A binder for this site on a DUF2023 domain-containing protein from Hyphomicrobiales faces a problem of mixed chemistry. Hydrophobic side chains lie among charged ones across helices, strands and loops, and covering the former risks stripping water from the latter without offering a partner in return. Every structure and outcome here is computed by structure prediction, with no binding measured.

The target sequence is: MDQPDPVISVSGRIVNHSLYELDKGVRQLFMLTVSWADLPGVVARLGAERVDHYVHRLNDSRVNLFFGRPALVETVRRFVDKPLCELTAEEDFMLGALLGYDREQQCRRYLERTATAEHRDHAAGAAASPVSLC

The starting design, a 75-residue minibinder, is: SEIEEMIETRIEFLIDLLENLLITIIEFGQAVQKAIENGGEELEETINEYISEILIIINQIQLTKNKIEELIEQL

Folding the sequences together gives this model.
């Protein structure tokens, strides 16, 4: 039971605090980008707490780890099956809402994205939401 | 008090998020440098992937900051 703790990784500390907020009901879905090397330890921690998760590959070095309440994790699993930059304006809005982002800010971003789509691609892209940059 | 403990916990979280952001920015610069050294292959993909991650961390920081401010109003 004595685990050397030379430094709990930044990812591990963020997971611990996220689990605290989940327990308090402040937020119900979290996303954390972690290295492939750190992933097994984080998944084991989530398993010990009986918290659902979904691993979304980002690249050869890192993954996006979604975790939280079962219904929210399953919803993310169904539409986040592509790079985040390829989410539609509607999918991006849904993800931001599930992550607990400010509703008015999400609405403003959605309006900006759908207005840009109407004015076509030859303009440099409008600022994407924090969840999507493509 | 309970509110003060909630604030303290979230300040610790904010510090961890800022550390994560710093680490991610450093890794971003290193990944861009490597992509350039490799003839620019995958440079755009690398930039897009890291910028997406950075913006998510910034949003988490903003949410945590807003919660701290809300809790301070309750003191």
């Amino acid at each position: 039971m004595d685990q050397p703790d030379p430094v709990i990784s930044v990812s591990g500390r963020i997971v611990n605090h996220s689990l605290y907020e989940l327990d308090k009901g402040v937020r119900q879905l979290f996303m954390l980008t972690v290295s492939w090397a750190d992933l097994p330890g984080v998944v084991a921690r989530l398993g010990a707490e009986r918290v659902d998760h979904y691993v979304h590959r980002l690249n050869d070095s890192r993954v996006n780890l979604f975790f939280g309440r079962p219904a929210l994790v399953e919803t993310v699993r169904r539409f986040v099956d592509k790079p985040l930059c390829e989410l539609t304006a509607e999918e991006d809005f849904m993800l931001g809402a599930l992550l607990g982002y400010d509703r008015e800010q999400q609405c403003r971003r959605y309006l900006e994205r759908t207005a840009t789509a109407e004015h076509r691609d030859h303009a440099a892209g409008a600022a994407a939401s924090p969840v999507s940059l493509c | 008090s309970e509110i003060e403990e909630m604030i303290e916990t979230r300040i610790e979280f904010l510090i961890d998020l800022l550390e994560n952001l710093l680490i991610t920015i450093i890794e971003f610069g290193q990944a861009v440098q490597k992509a350039i050294e490799n003839g620019g292959e995958e440079l755009e993909e690398t930039i897009n992937e890291y910028i997406s991650e950075i913006l998510i961390i910034i949003n988490q920081i903003q949410l945590t900051k807003n919660k701290i401010e809300e809790l301070i109003e309750q003191l």

Two binder helices meet the target. Each variant is made from, and compared with, the best design so far, called the reference.

The first substitution, Ile23→Leu, alters a helix 1 residue that rests against target Val10. Predicted binding is essentially unchanged, and the reference stays. Leucine reaches the same valine, suggesting that either branching pattern serves.

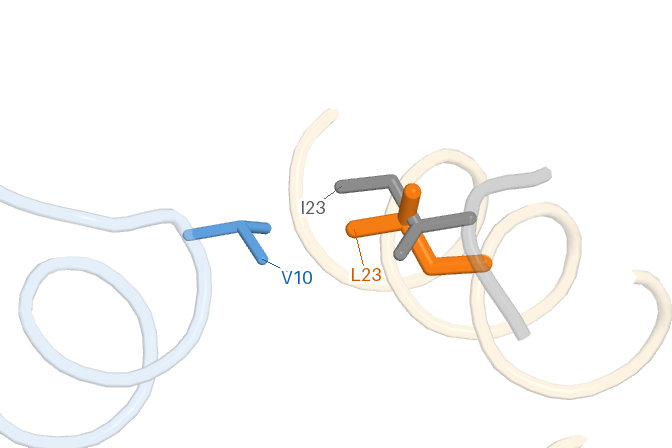
Ile23→Leu beside target Val10, with the old side chain gray, the new one orange and target residues blue. Only one of the repeated predictions is pictured each time, with dashes for its possible hydrogen bonds; only those that persist from model to model count as bonds in the text.

The next variant combines Asp16→Glu, Glu49→Lys and Asn59→Gln. Asp16 forms a salt bridge with target Arg13, Glu49 contacts target Leu58 and Asn59, and the binder's own Asn59 lies against target Tyr101. The set is predicted to diminish binding greatly and is discarded. No reliable complex emerges, so contacts cannot explain the loss.

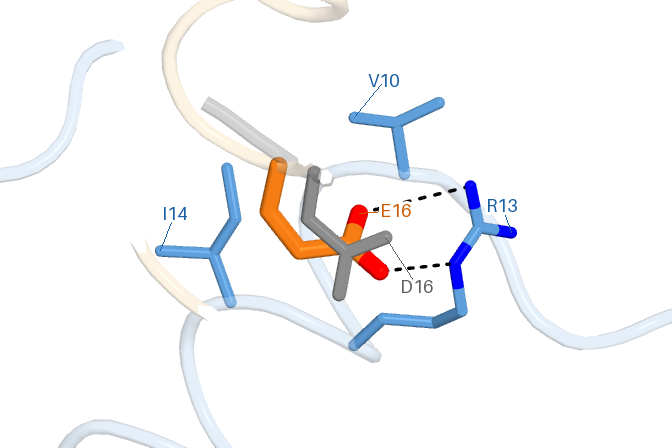
Asp16→Glu with target Val10, Arg13 and Ile14.

Arg10→Tyr replaces a helix 1 arginine that pairs with target Glu21. It is predicted to boost binding greatly and gives the new reference. Tyrosine lies against target His17, Tyr20 and Glu21 and hydrogen-bonds to the glutamate. The ring probably helps by covering more of the target helix while keeping a polar link.

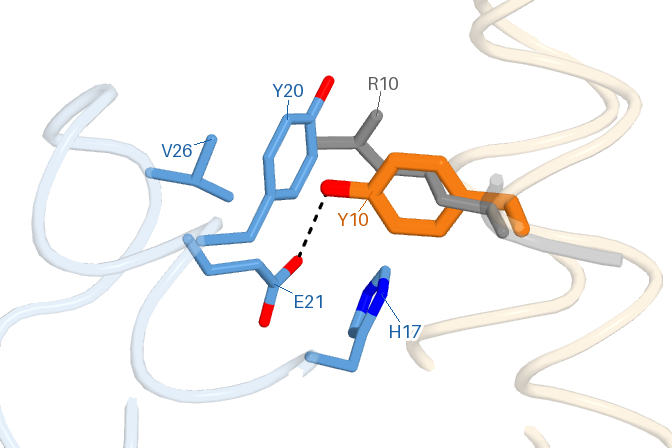
Arg10→Tyr with target His17, Tyr20, Glu21 and Val26.

On helix 2, Glu49→Arg, Ser52→Phe and Ile56→Glu change residues that touch target Leu58, Cys85 (lightly) and Met31, respectively. Together they are predicted to diminish binding and are dropped. Arg49 only grazes target Cys85, Phe52 meets target Cys85 and Arg113, and Glu56 pairs with target Arg109 but approaches the like charge of target Asp92. The binder shifts, and its Tyr10 loses target Glu21. Repulsion and displacement may both contribute.

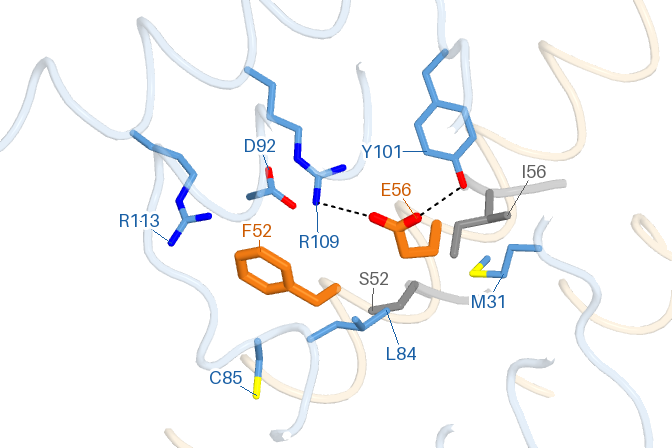
Ile56→Glu and Ser52→Phe with target Cys85, Asp92, Arg109 and Arg113.

Met6→Leu, Tyr10→Thr and Glu19→Val all fall on helix 1. Met6 brushes target Tyr20, Tyr10 covers the patch around it, and Glu19 touches target Val10 while pairing with target Arg13. This variant is predicted to diminish binding sharply, so the reference stands. Leu6 and Val19 contact target Tyr20 and Val10, but Thr10 scarcely reaches target His17. Losing the ring, the salt bridge or both is the likely cost.

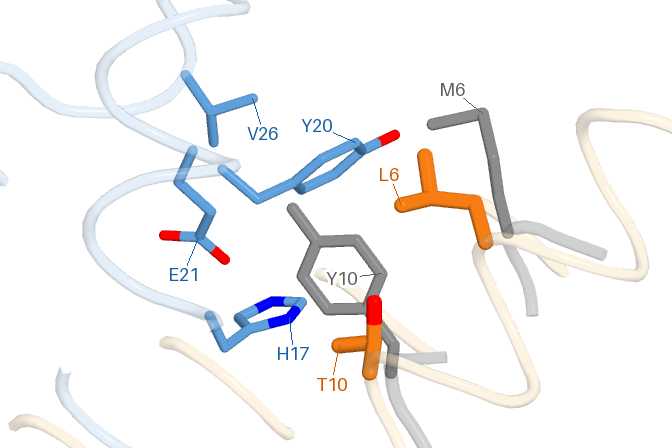
Tyr10→Thr and Met6→Leu with target His17, Tyr20 and Glu21.

Asn20→Lys, Asn48→Glu and Leu63→Tyr span both helices. Asn20 sits against target Ile14, Asn48 against target Cys85 and Cys134, and Leu63 against the target loop residues Arg27, Gly100 and Tyr101. Predicted to diminish binding greatly, the combination is set aside. The binder cannot be placed with confidence, leaving the cause open.

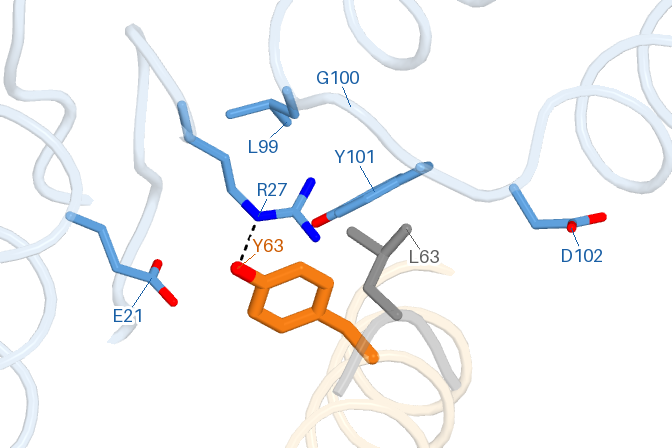
Leu63→Tyr with target Arg27, Gly100 and Tyr101.

Another variant joins Leu63→Tyr to Met6→Ile and Phe13→Gln. Besides the leucine's loop contacts, this involves Met6's light touch on target Tyr20 and Phe13's packing against target Ile14 and His17. It too is predicted to diminish binding greatly and is not kept. Its placement is again uncertain; the shared Tyr63 is a suspect, though neither variant isolates it.

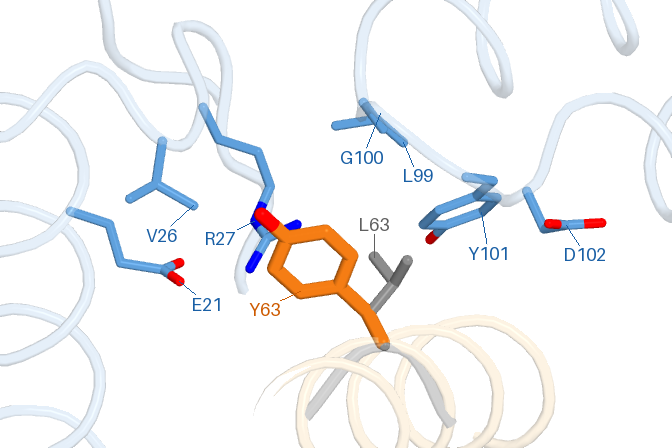
Leu63→Tyr, laid onto the reference pose, with target Arg27, Gly100 and Tyr101.

Next come Glu19→Leu, Ile56→Tyr and Asn59→Gly. Glu19 contacts target Val10 and Arg13, Ile56 target Met31, and binder Asn59 target Tyr101. The trio is predicted to boost binding and becomes part of the reference. Tyr56 nestles among target Met31, Leu84, Leu95, Leu99 and Tyr101, hydrogen-bonding to target Asp92 and, through its backbone, to Tyr101. Leu19 keeps only the valine contact, and Gly59 makes little contact. A ring that fills a hydrophobic pocket and offers its acid a hydroxyl could explain the gain, but the three effects are not separated here.

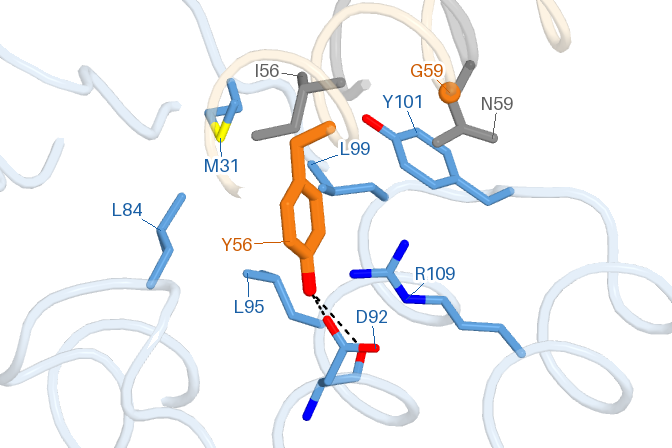
Ile56→Tyr and Asn59→Gly with target Met31, Leu84, Asp92, Leu95 and Tyr101.

Leu63→Tyr is now made alone, where leucine touches target Arg27 and Gly100. By itself it is predicted to diminish binding greatly, and leucine stays. The binder adopts a different pose, with Tyr63 in the pocket that held Tyr56, hydrogen-bonded to target Asp92. The larger ring may fit poorly beside the loops.

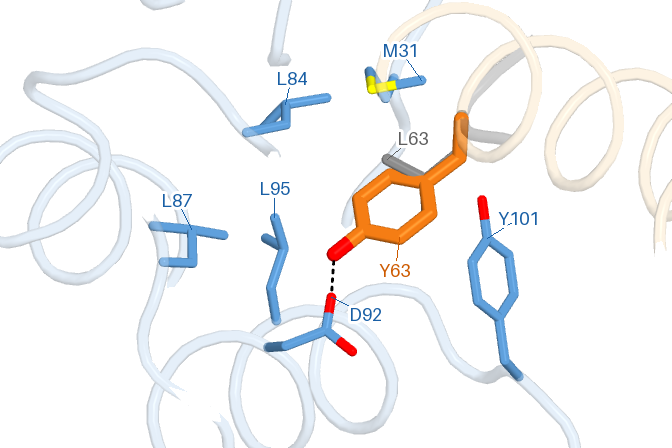
Leu63→Tyr, with the old binder laid onto the new pose, near target Met31, Leu84, Asp92 and Tyr101.

Asn20→Gln lengthens a helix 1 amide lying against target Ile14. Predicted binding holds about level, and the reference keeps asparagine. Glutamine retains that contact and hydrogen-bonds to the backbone of target Thr33, but binder Leu17 loses its hold on the isoleucine, perhaps offsetting the gain.

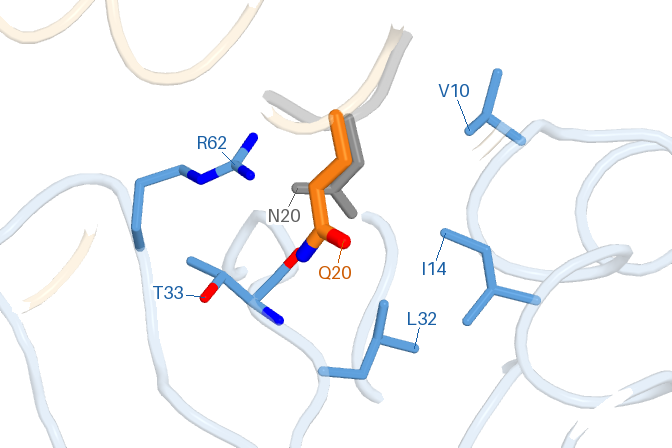
Asn20→Gln with target Ile14 and Thr33.

Tyr56→Ala removes the ring from the pocket around target Met31, Leu84 and Asp92. The substitution is predicted to diminish binding severely and is rejected. Alanine only skims target Met31 and Tyr101, and the hydrogen bonds vanish. This single change supports the inference that Tyr56 anchors helix 2.

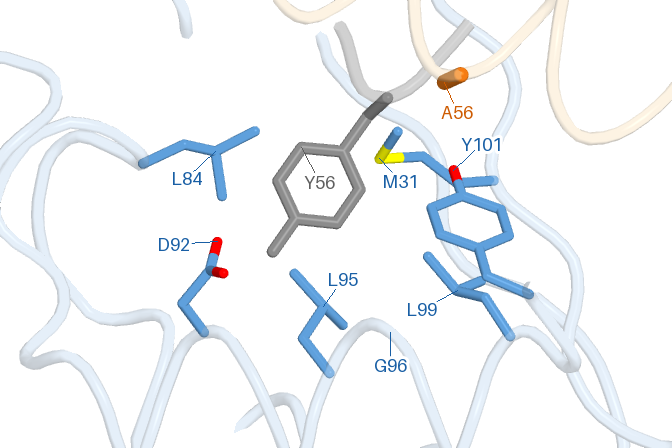
Tyr56→Ala with target Met31, Leu84, Asp92 and Tyr101.

Phe13→Met, Asp16→Pro and Gln60→Met follow. Phe13 covers target Ile14 and His17, Asp16 pairs with target Arg13, and Gln60 hydrogen-bonds to target Arg27 and the backbone of target Met31. They are predicted to diminish binding greatly, and none is retained. Met13 preserves the packing, but Pro16 and Met60 forfeit those polar links. Proline, lacking a backbone NH, may also disturb helix 1.

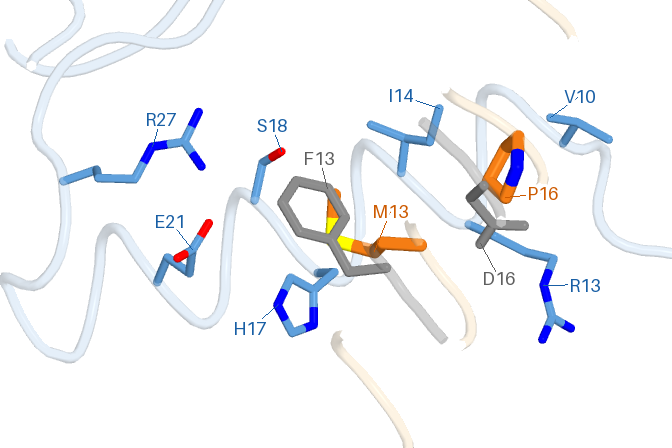
Phe13→Met and Asp16→Pro with target Arg13, Ile14 and His17.

Ser52→Arg, Glu53→Ile and Gln60→Asp run along helix 2. Ser52 touches target Leu84 and Cys85, Glu53 hydrogen-bonds to target Thr33 and Asn64, and Gln60 to target Arg27 and Met31. The variant is predicted to boost binding and takes over as the reference. Arg52 pairs with target Asp92, despite nearby target Arg109 and Arg113; Ile53 lies on the target strand residues Thr33 and Leu58; and binder Asp60 pairs with target Arg27. Binder Lys34 also gains a salt bridge to the target's Asp60. Charge pairing and nonpolar packing plausibly share the credit.

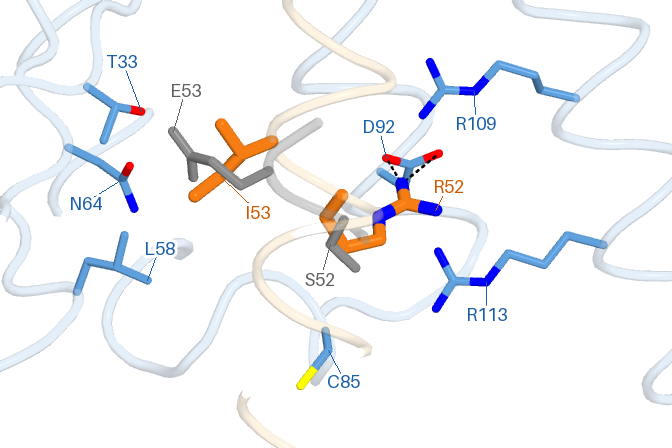
Glu53→Ile and Ser52→Arg with target Thr33, Leu58, Asp92 and Arg109.

Phe13→His exchanges the ring over target Ile14 and His17 for a more polar one. Binding is predicted to stay much the same, so phenylalanine remains. Histidine keeps both contacts and apparently covers enough of this surface.

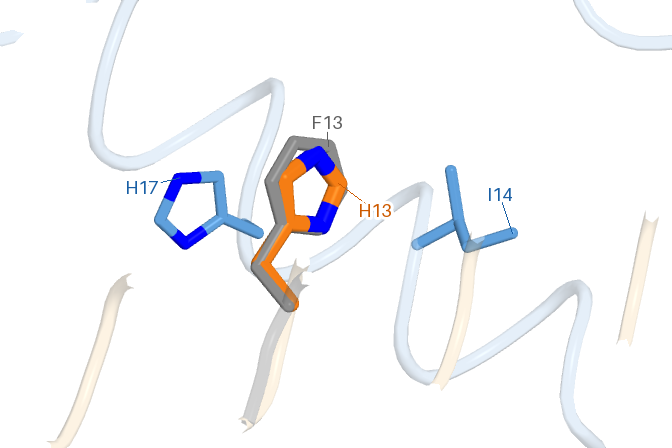
Phe13→His with target Ile14 and His17.

Phe13→Gln puts an amide in place of the ring at those same contacts. Again predicted binding hardly moves, and the reference is unchanged. Glutamine retains only target His17, implying that an aromatic side chain is dispensable here.

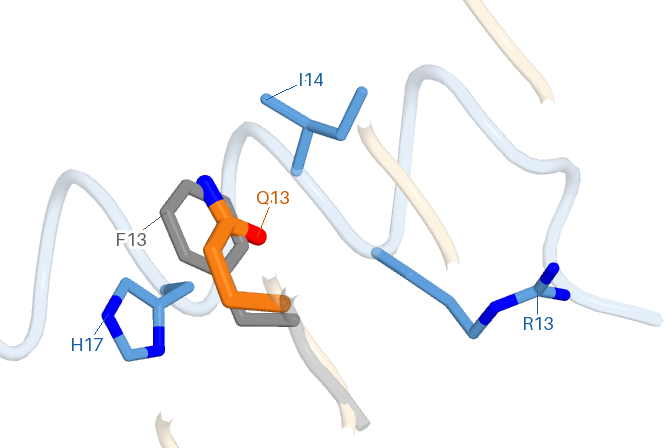
Phe13→Gln with target Arg13, Ile14 and His17.

Tyr10→Arg and Arg52→Ser restore two starting residues, alongside Leu63→Tyr. The outgoing side chains engage the target's Glu21 patch, Asp92 and loops, respectively. This combination is predicted to diminish binding greatly and is dropped. Arg10 offers just a salt bridge to target Glu21, Ser52 hydrogen-bonds to the backbone of target Cys85 but misses the aspartate, and Tyr63 keeps only target Arg27. Each loss could contribute.

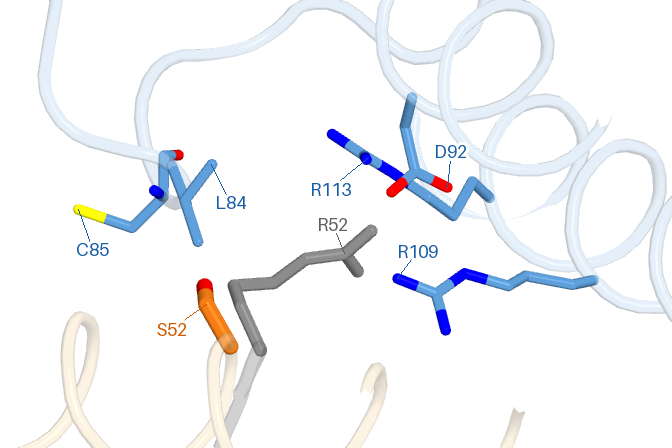
Arg52→Ser with target Leu84, Cys85 and Asp92.

Thr9→Ile, Tyr10→Ser and Ile53→Glu replace a threonine grazing target His17, the ring beside target Glu21, and the isoleucine on target Thr33 and Leu58. They are predicted to diminish binding and are not adopted. Ile9 remains peripheral, Ser10 finds no lasting contact, and Glu53 hydrogen-bonds to target Thr33. Lost packing at binder positions 10 and 53 is a plausible cause.

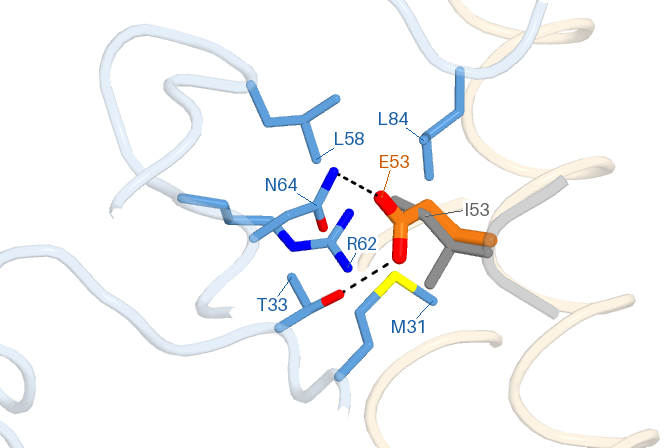
Ile53→Glu with target Thr33, Leu58 and Arg62.

The best design overall carries Arg10→Tyr, Glu19→Leu, Ser52→Arg, Glu53→Ile, Ile56→Tyr, Asn59→Gly and Gln60→Asp. Its interface is confidently modelled, and it is predicted to bind far better than the starting design.

Its sequence is: SEIEEMIETYIEFLIDLLLNLLITIIEFGQAVQKAIENGGEELEETINEYIRIILYIIGDIQLTKNKIEELIEQL

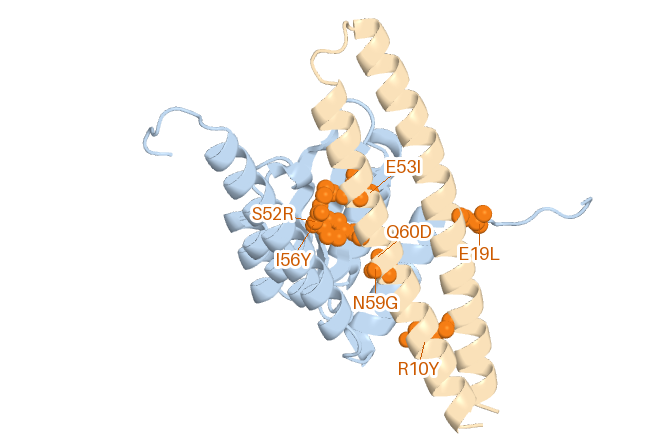
The final complex, with the target pale blue, the binder pale orange and side chains that differ from the start as orange spheres.

The predictions favor a tyrosine on each binder helix, combining ring packing with a hydrogen bond to an acid: Tyr10 at target His17, Tyr20 and Glu21, and Tyr56 in the hydrophobic pocket beside target Asp92. Around them, the favored design places aliphatic side chains at positions 19 and 23 over target Val10, at 53 on the strands and at 63 against the loops. Binder Asp16, Arg52 and Asp60 complement target Arg13, Asp92 and Arg27, although none of these pairs is tested alone. Binder position 13 tolerates histidine or glutamine, and positions 20 and 23 accept conservative substitutions. The predictions disfavor alanine at 56 and tyrosine at 63 and, on the weaker evidence of combined substitutions, small residues at 10, an acid at 56 and proline within helix 1.